Side-chain changes in a minibinder against protein S100-Z

The surface of protein S100-Z covered by the binder was a mostly helical patch of nonpolar side chains, bordered by charged residues and an acidic loop. The binder, a 94-residue helical miniprotein, lay against it mainly through its third and fourth helices.

Target sequence: MPTQLEMAMDTMIRIFHRYSGKERKRFKLSKGELKLLLQRELTEFLSCQKETQLVDKIVQDLDANKDNEVDFNEFVVMVAALTVACNDYFVEQLKKKGK

Starting binder sequence: ESLIERIIRLVERGSRAGRREALRLMDELARRYRRRLEALEAAADGSPASERRVRRVRSDLFLIKYFRAAIAYAGADPRIQRRTIRFLRALAAQ

Co-folded model of the target and the binder:
Amino acid sequence: MPTQLEMAMDTMIRIFHRYSGKERKRFKLSKGELKLLLQRELTEFLSCQKETQLVDKIVQDLDANKDNEVDFNEFVVMVAALTVACNDYFVEQLKKKGK
Amino acid sequence: ESLIERIIRLVERGSRAGRREALRLMDELARRYRRRLEALEAAADGSPASERRVRRVRSDLFLIKYFRAAIAYAGADPRIQRRTIRFLRALAAQ
């Protein structure tokens, strides 16, 4: 039986490949696919942080650089950075309540 | 030279030492934005304009922490550097 953390990692991998197109050789997200992934999979997570512009800013940044696709490694970095930013926000809220 | 311009220069330099210093300065930037957010929240009167100001600063603070983490984990990647610099330039233009 996989643990909850192992299931979370498996789910993250499966979600990436669900959005990266049907052909397995691609293994990359286009800008539109990333936008869709963030909107469908992280809406609730981001709404809890009261963040409504993050997805658009991330996608806009990718659009501006070059004909970039997001590979799995970049996706993992993005998820990690989002998780860290959300954890920091959560911790700051707890400090305010504990006053 | 503004705090944001100093951070941009350090990320553009691309050295490990520069990234370490950029992270410290991004922490200071986050502290400044947190104080501004707290002040705006305390002064908020419920108006649409007041709410927009709060949302803007809250979003900027979140993104400062997001890009700080991205630099910490993958700051040697030129794509991460460029995305971070673009965000910081947009922030400075406000």

All structures were computed, and every shift in binding reflects how a structure prediction model rated the variant's interface, with nothing measured. Each step changed the template, meaning the best design up to that point, and was compared with it. All changes were to the binder.

Step 1 combined Y66I and R83T. Y66, in helix 3, had rested on target M78, A81 and L82, while R83, in helix 4, had lain against target D61 and L62 and formed salt bridges with D61 and E74. The pair was predicted to weaken binding. The model could not place this variant reliably, and the effects of the two changes could not be separated.

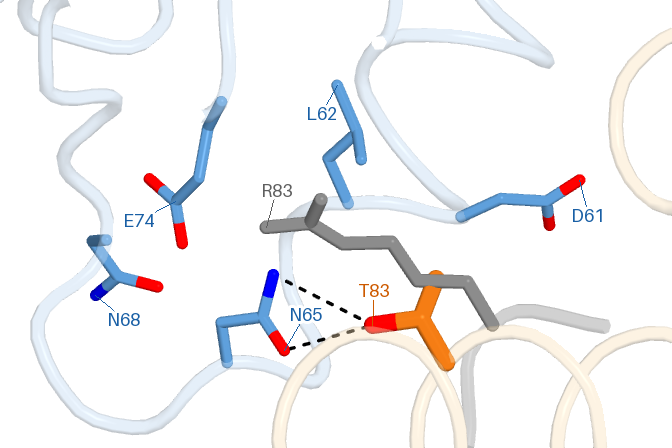
R83T is shown near target D61, L62 and E74, with the old side chain in gray, the new one in orange and target residues in blue. These views use one predicted model apiece and draw its polar contacts as dashes; only those that persist from model to model count as bonds in the text.

Step 2 made Y66I alone, replacing the ring that touched target M78, A81 and L82. This variant was also predicted to bind worse, again with an uncertain position on the target. The change at 66 was thus harmful by itself, perhaps because a shorter, beta-branched side chain could not reach across that nonpolar patch.

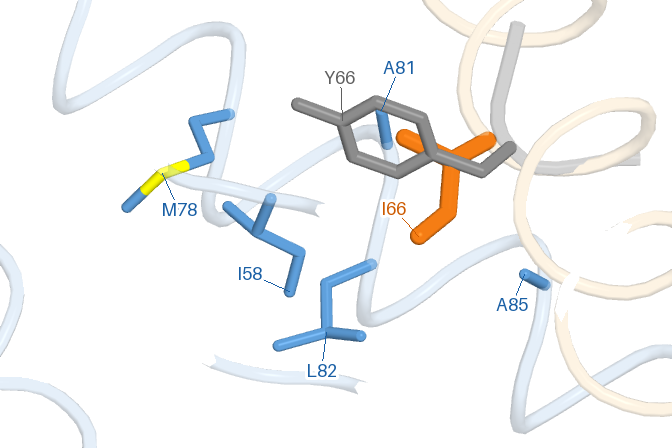
Y66I is shown with target M78, A81 and L82.

Step 3 introduced A69M in helix 3, where alanine sat against target A81 and V84. By the model, the variant was less likely to bind. No dependable arrangement of the complex emerged, but the helices probably approached too closely here to admit methionine.

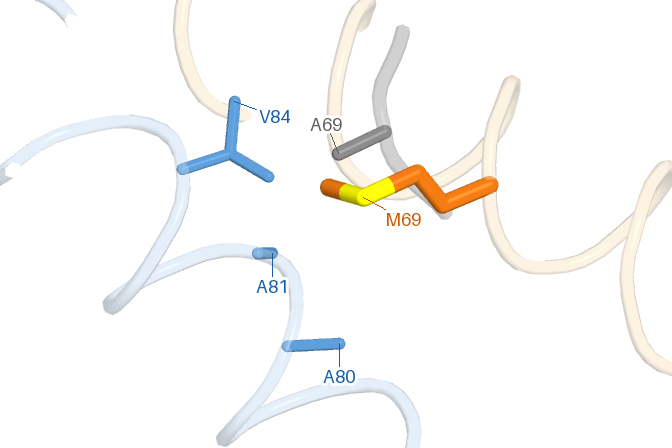
A69M is shown beside target A80, A81 and V84.

In step 4, S59Y replaced a helix 3 serine that hydrogen-bonded to target E51. Predicted binding weakened, and the binder's placement became uncertain. Loss of the short polar contact or crowding by the ring could have been responsible.

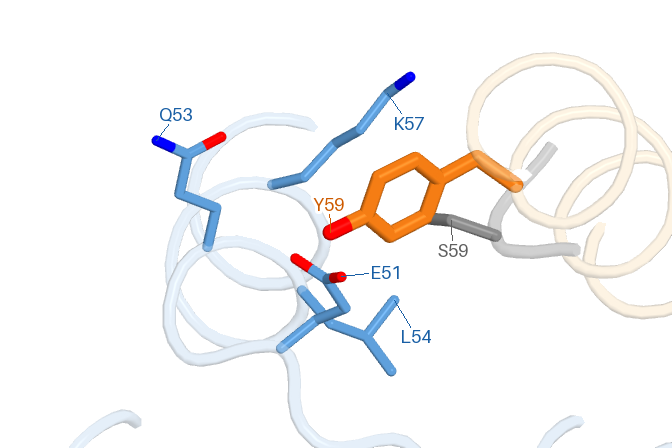
S59Y is shown with target E51, Q53, L54 and K57.

Step 5 tested Y66N at the tyrosine lying on target M78, A81 and L82. The variant was predicted to bind worse and could not be docked with confidence. A short, polar amide was presumably a poor partner for these nonpolar side chains.

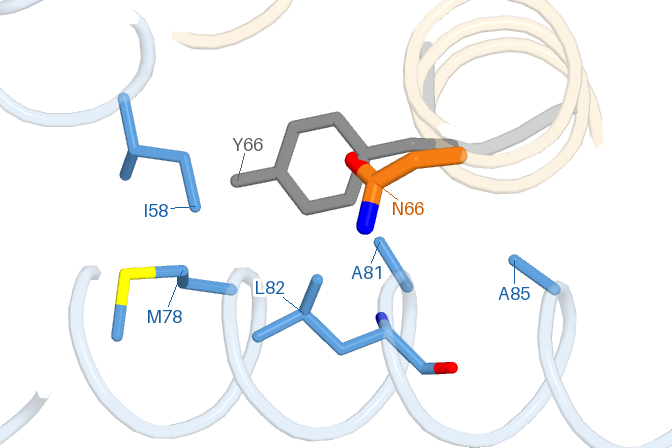
Y66N is shown among target I58, M78, A81 and L82.

Step 6 made R82M in helix 4, where arginine only grazed target N65. Predicted binding was essentially unchanged. Methionine brushed the same residue just as lightly, suggesting that the charge contributed little in this template.

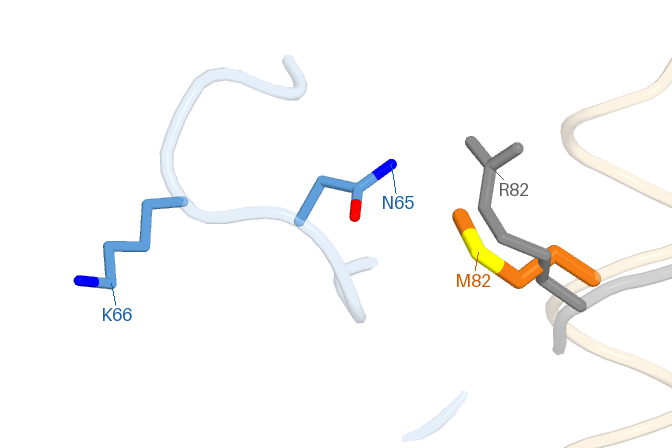
R82M is shown near target N65 and K66.

Step 7, L63V, shortened a helix 3 leucine that contacted target L54 and K57. The variant was about as likely to bind, by the model, and was not kept. Valine retained both partners, which probably explained the tolerance, and binder Y66 gained contact with target I58.

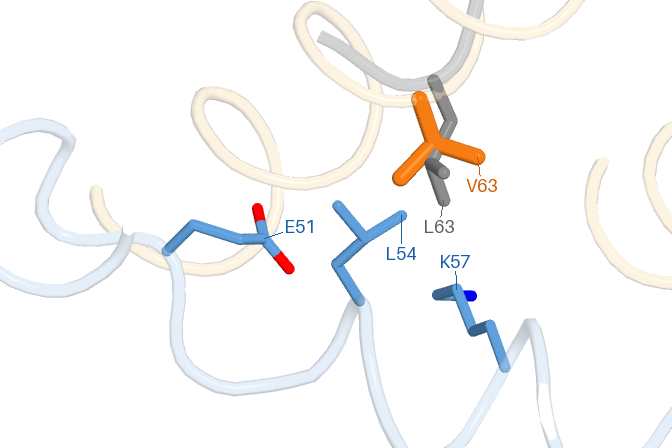
L63V is shown with target E51, L54 and K57.

Step 8 placed R82H at the arginine that skimmed target N65. The prediction hardly moved. Histidine had no lasting contact with the target. Elsewhere, binder R58 settled against target Y89 and binder R86 lost its salt bridge to target D61, shifts that may have offset each other.

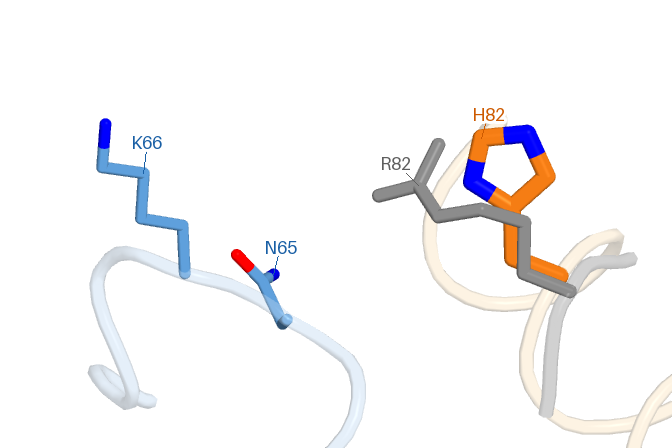
R82H is shown beside target N65 and K66.

Step 9 tried R82V at the same glancing contact with target N65. Once more, predicted binding stayed level. Valine touched N65 only faintly, and the tolerance of three unlike replacements suggested a peripheral position. The starting design remained the template.

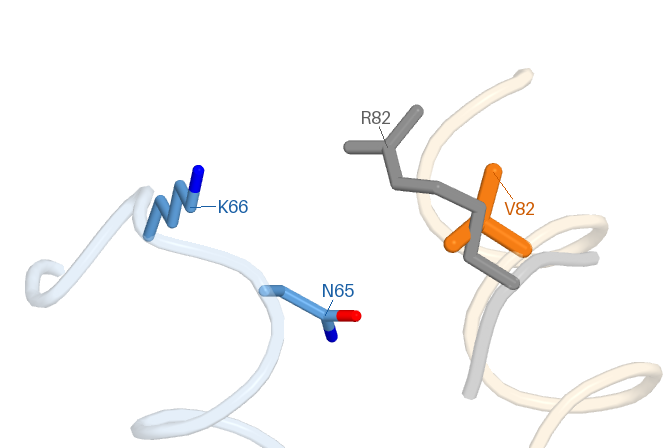
R82V is shown with target N65 and K66.

Step 10 introduced A70M in helix 3, where alanine scarcely reached target A81. The change was predicted to strengthen binding, and the variant became the template. Methionine lay against target V77, M78 and A81, apparently filling nonpolar space that alanine had left open. Binder S59 also came to rest on target E51, while binder Y66 and A74 lost contact with target M78 and V77, respectively. The contrast with A69M suggested that added bulk helped where there was a gap to fill.

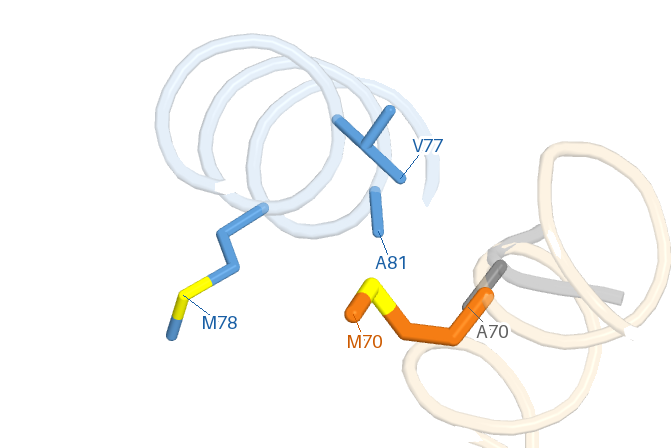
A70M is shown with target V77, M78 and A81.

Step 11 paired Y66M with F67Y in helix 3. Y66 now touched target A81 and L82, and F67 had no consistent target partner. The variant was predicted to bind about as well as the template, which was retained. M66 contacted target I58, A81 and L82, and Y67 leaned on target D61 and hydrogen-bonded to it. Binder A74 regained target V77 and binder R79 formed a salt bridge with target D71, but binder M70 lost target M78 and A81. A long, flexible methionine may have stood in for tyrosine, although F67Y could have masked a cost.

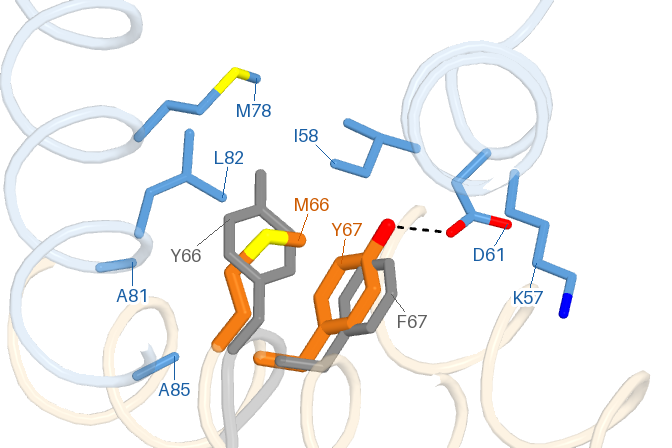
Y66M and F67Y are shown with target I58, D61, A81 and L82.

Step 12 made F62P in helix 3, where the ring nestled among target L46, L54, L82, A85 and C86. By the model, this variant was far less likely to bind, and its position on the target was unresolved. Proline removed a large nonpolar side chain and, lacking a backbone amide hydrogen, probably disturbed the helix as well.

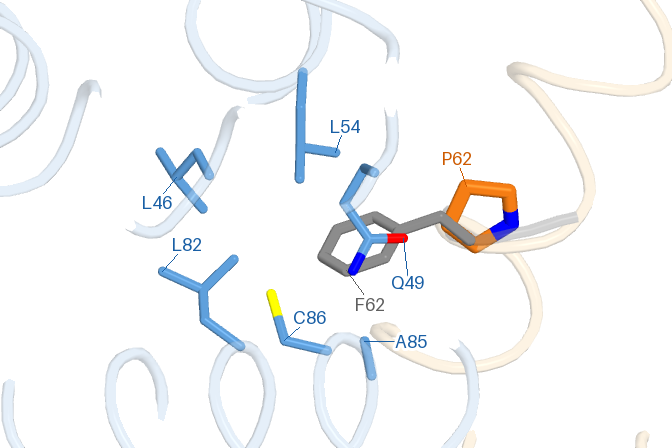
F62P is shown among target L46, L54, L82, A85 and C86.

In step 13, A90R replaced a helix 4 alanine that made no regular contact with the target. The variant was predicted to bind better, and A90R joined A70M in the template. Arginine lay along target Q60 and formed a salt bridge with target D61, so its length and charge likely extended the interface along the acidic border. Binder A74 recovered its contact with target V77, while binder R34 ceased to pack against target E92.

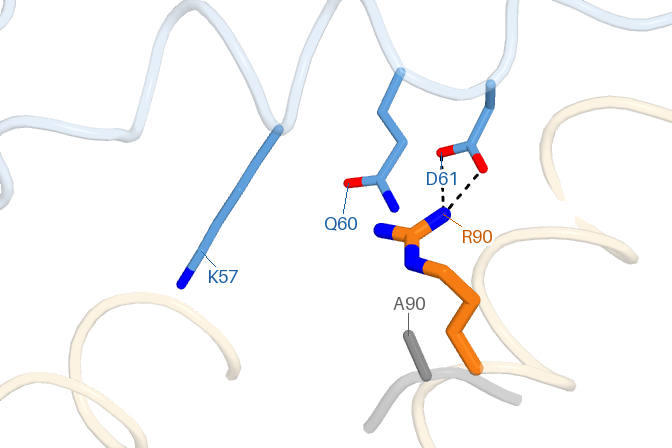
A90R is shown near target K57, Q60 and D61.

Step 14 combined K65H in helix 3 with I80L in helix 4. K65 had touched target A85 and D88, forming a salt bridge with the latter, and I80 had just brushed target E74. Together the changes were predicted to weaken binding greatly. H65 kept A85 but held D88 through a hydrogen bond, L80 met target V77, and binder R83 gained a salt bridge to target D67. Losing the lysine's charge or reach may have mattered, but neither change was tested alone.

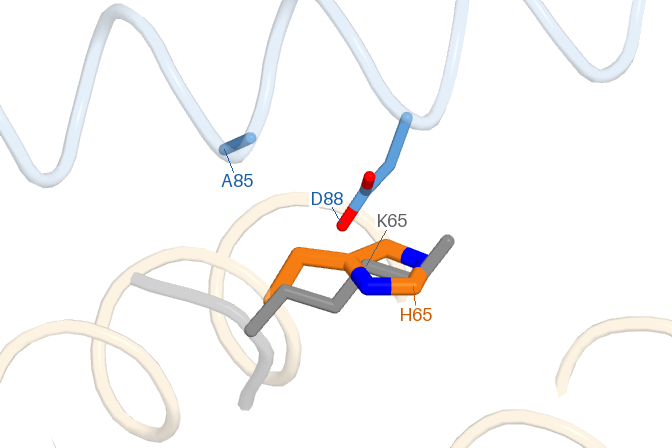
K65H is shown with target A85 and D88.

Step 15 made F67Y alone, at a phenylalanine now in marginal contact with target D61. Predicted binding was about the same, and the change was not carried forward. The tyrosine rested on D61 and hydrogen-bonded to it, and binder L63 and Y66 both reached target I58. Binder K65 lost its salt bridge to target D88, possibly cancelling those gains.

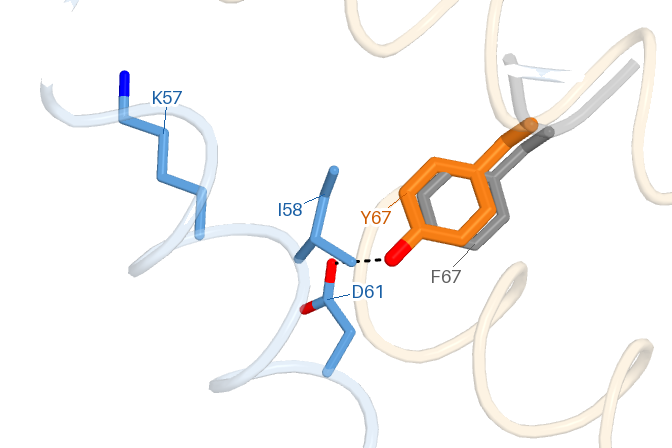
F67Y is shown beside target K57, I58 and D61.

Step 16 tested R83K, where arginine lay on target D61 and L62 and paired with target E74. The variant was predicted to bind worse. Lysine kept L62 and the E74 salt bridge but touched target D67 in place of D61. Binder R79 lost contact with D67, and binder D77 was no longer close to E74. Since the charge was conserved, arginine's longer reach and broad, flat tip probably mattered.

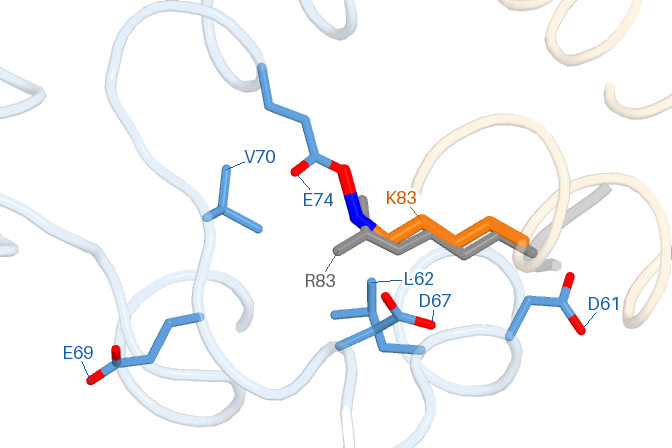
R83K is shown with target D61, L62, D67 and E74.

Step 17, Y66F, removed the hydroxyl from the ring that sat on target A81 and L82. The model predicted much weaker binding. Phenylalanine kept both partners and added target L62 and M78, while binder K65 lost its salt bridge to target D88 and binder R79 lost contact with target D67. These contacts did not explain so large a drop, and no hydrogen bond from the hydroxyl to the target had been seen.

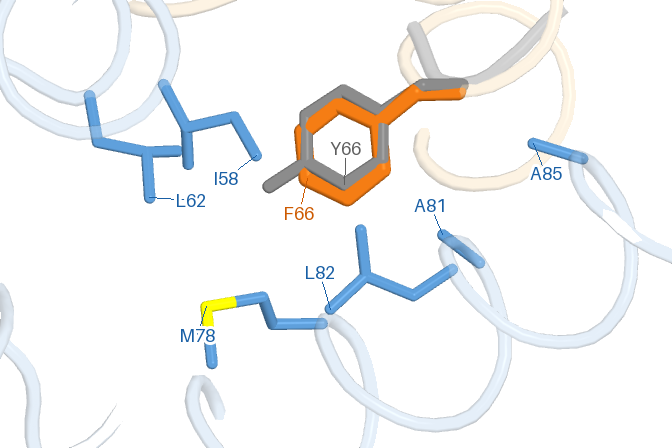
Y66F is shown among target L62, M78, A81 and L82.

Step 18 combined F67Y with D77N. F67 had lightly touched target D61, and D77, in the loop between helices 3 and 4, had sat near the like charge of target E74. The variant was more likely to bind, by the model, and became the template. N77 hydrogen-bonded to E74, and Y67 again packed against D61 with a hydrogen bond. Binder L63 and Y66 reached target I58, binder R90 hydrogen-bonded to the backbone of target K57, and the salt bridge from binder K65 to target D88 was lost. Because F67Y alone had been neutral on the same template, the gain likely came from D77N replacing repulsion with a hydrogen bond, possibly in cooperation with Y67.

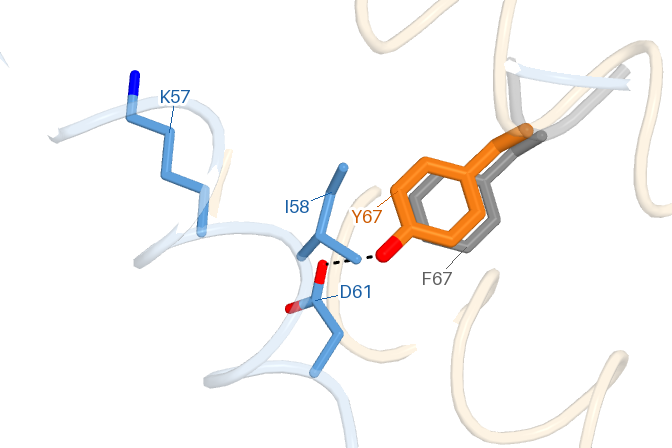
F67Y is shown with target K57, I58 and D61.

Step 19 made F62L at the ring surrounded by target L46, L54, L82, A85 and C86. The change was predicted to weaken binding and was dropped. Leucine reached only L54 and A85, suggesting that it was too small for the pocket. Binder K65 regained its salt bridge to target D88, but binder L63 and R83 lost contact with target I58 and D61, respectively.

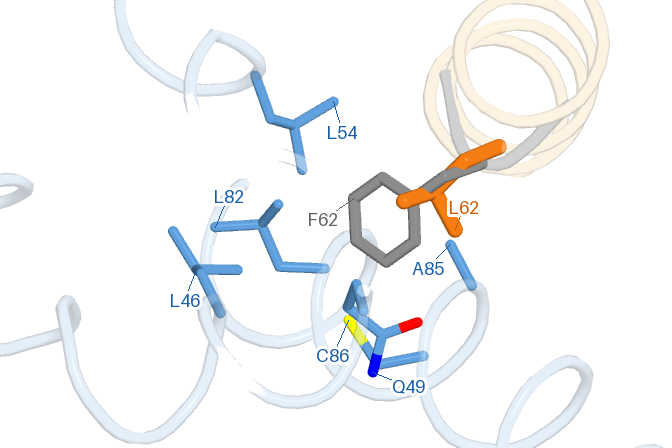
F62L is shown with target L46, L54, L82, A85 and C86.

The best design overall was the variant from step 18, which carried F67Y, A70M, D77N and A90R. It was predicted to bind far better than the starting design, and its interface was modelled with confidence.

Final binder sequence: ESLIERIIRLVERGSRAGRREALRLMDELARRYRRRLEALEAAADGSPASERRVRRVRSDLFLIKYYRAMIAYAGANPRIQRRTIRFLRRLAAQ

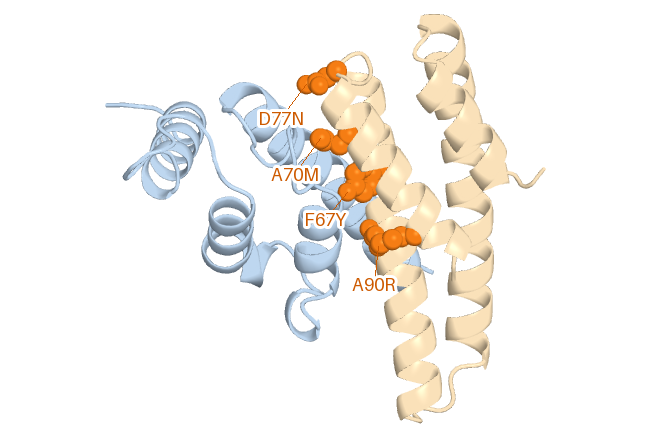
The whole final complex is shown with the target in pale blue, the binder in pale orange and the side chains that differ from the start as orange spheres.

Taken together, the predictions favored a closely fitted nonpolar face on binder helix 3. This meant a large aromatic ring at 62 for the pocket around target L54, L82 and A85, tyrosine at 66 over target I58, A81 and L82, a small residue at 69, and a long nonpolar one at 70 for target V77, M78 and A81. Methionine at 66 was tolerated in its only test, alongside F67Y. Along the target's acidic border, the predictions favored arginine at binder positions 83 and 90, facing E74 and D61, and a neutral hydrogen-bonding residue at binder position 77, accompanied by tyrosine at 67. Binder positions 63 and 82 accepted the replacements tried.

The predictions disfavored proline or leucine at binder position 62, isoleucine, asparagine or phenylalanine at 66, bulky residues at 59 and 69, lysine at 83, the pairing of K65H with I80L, and a negative charge beside target E74.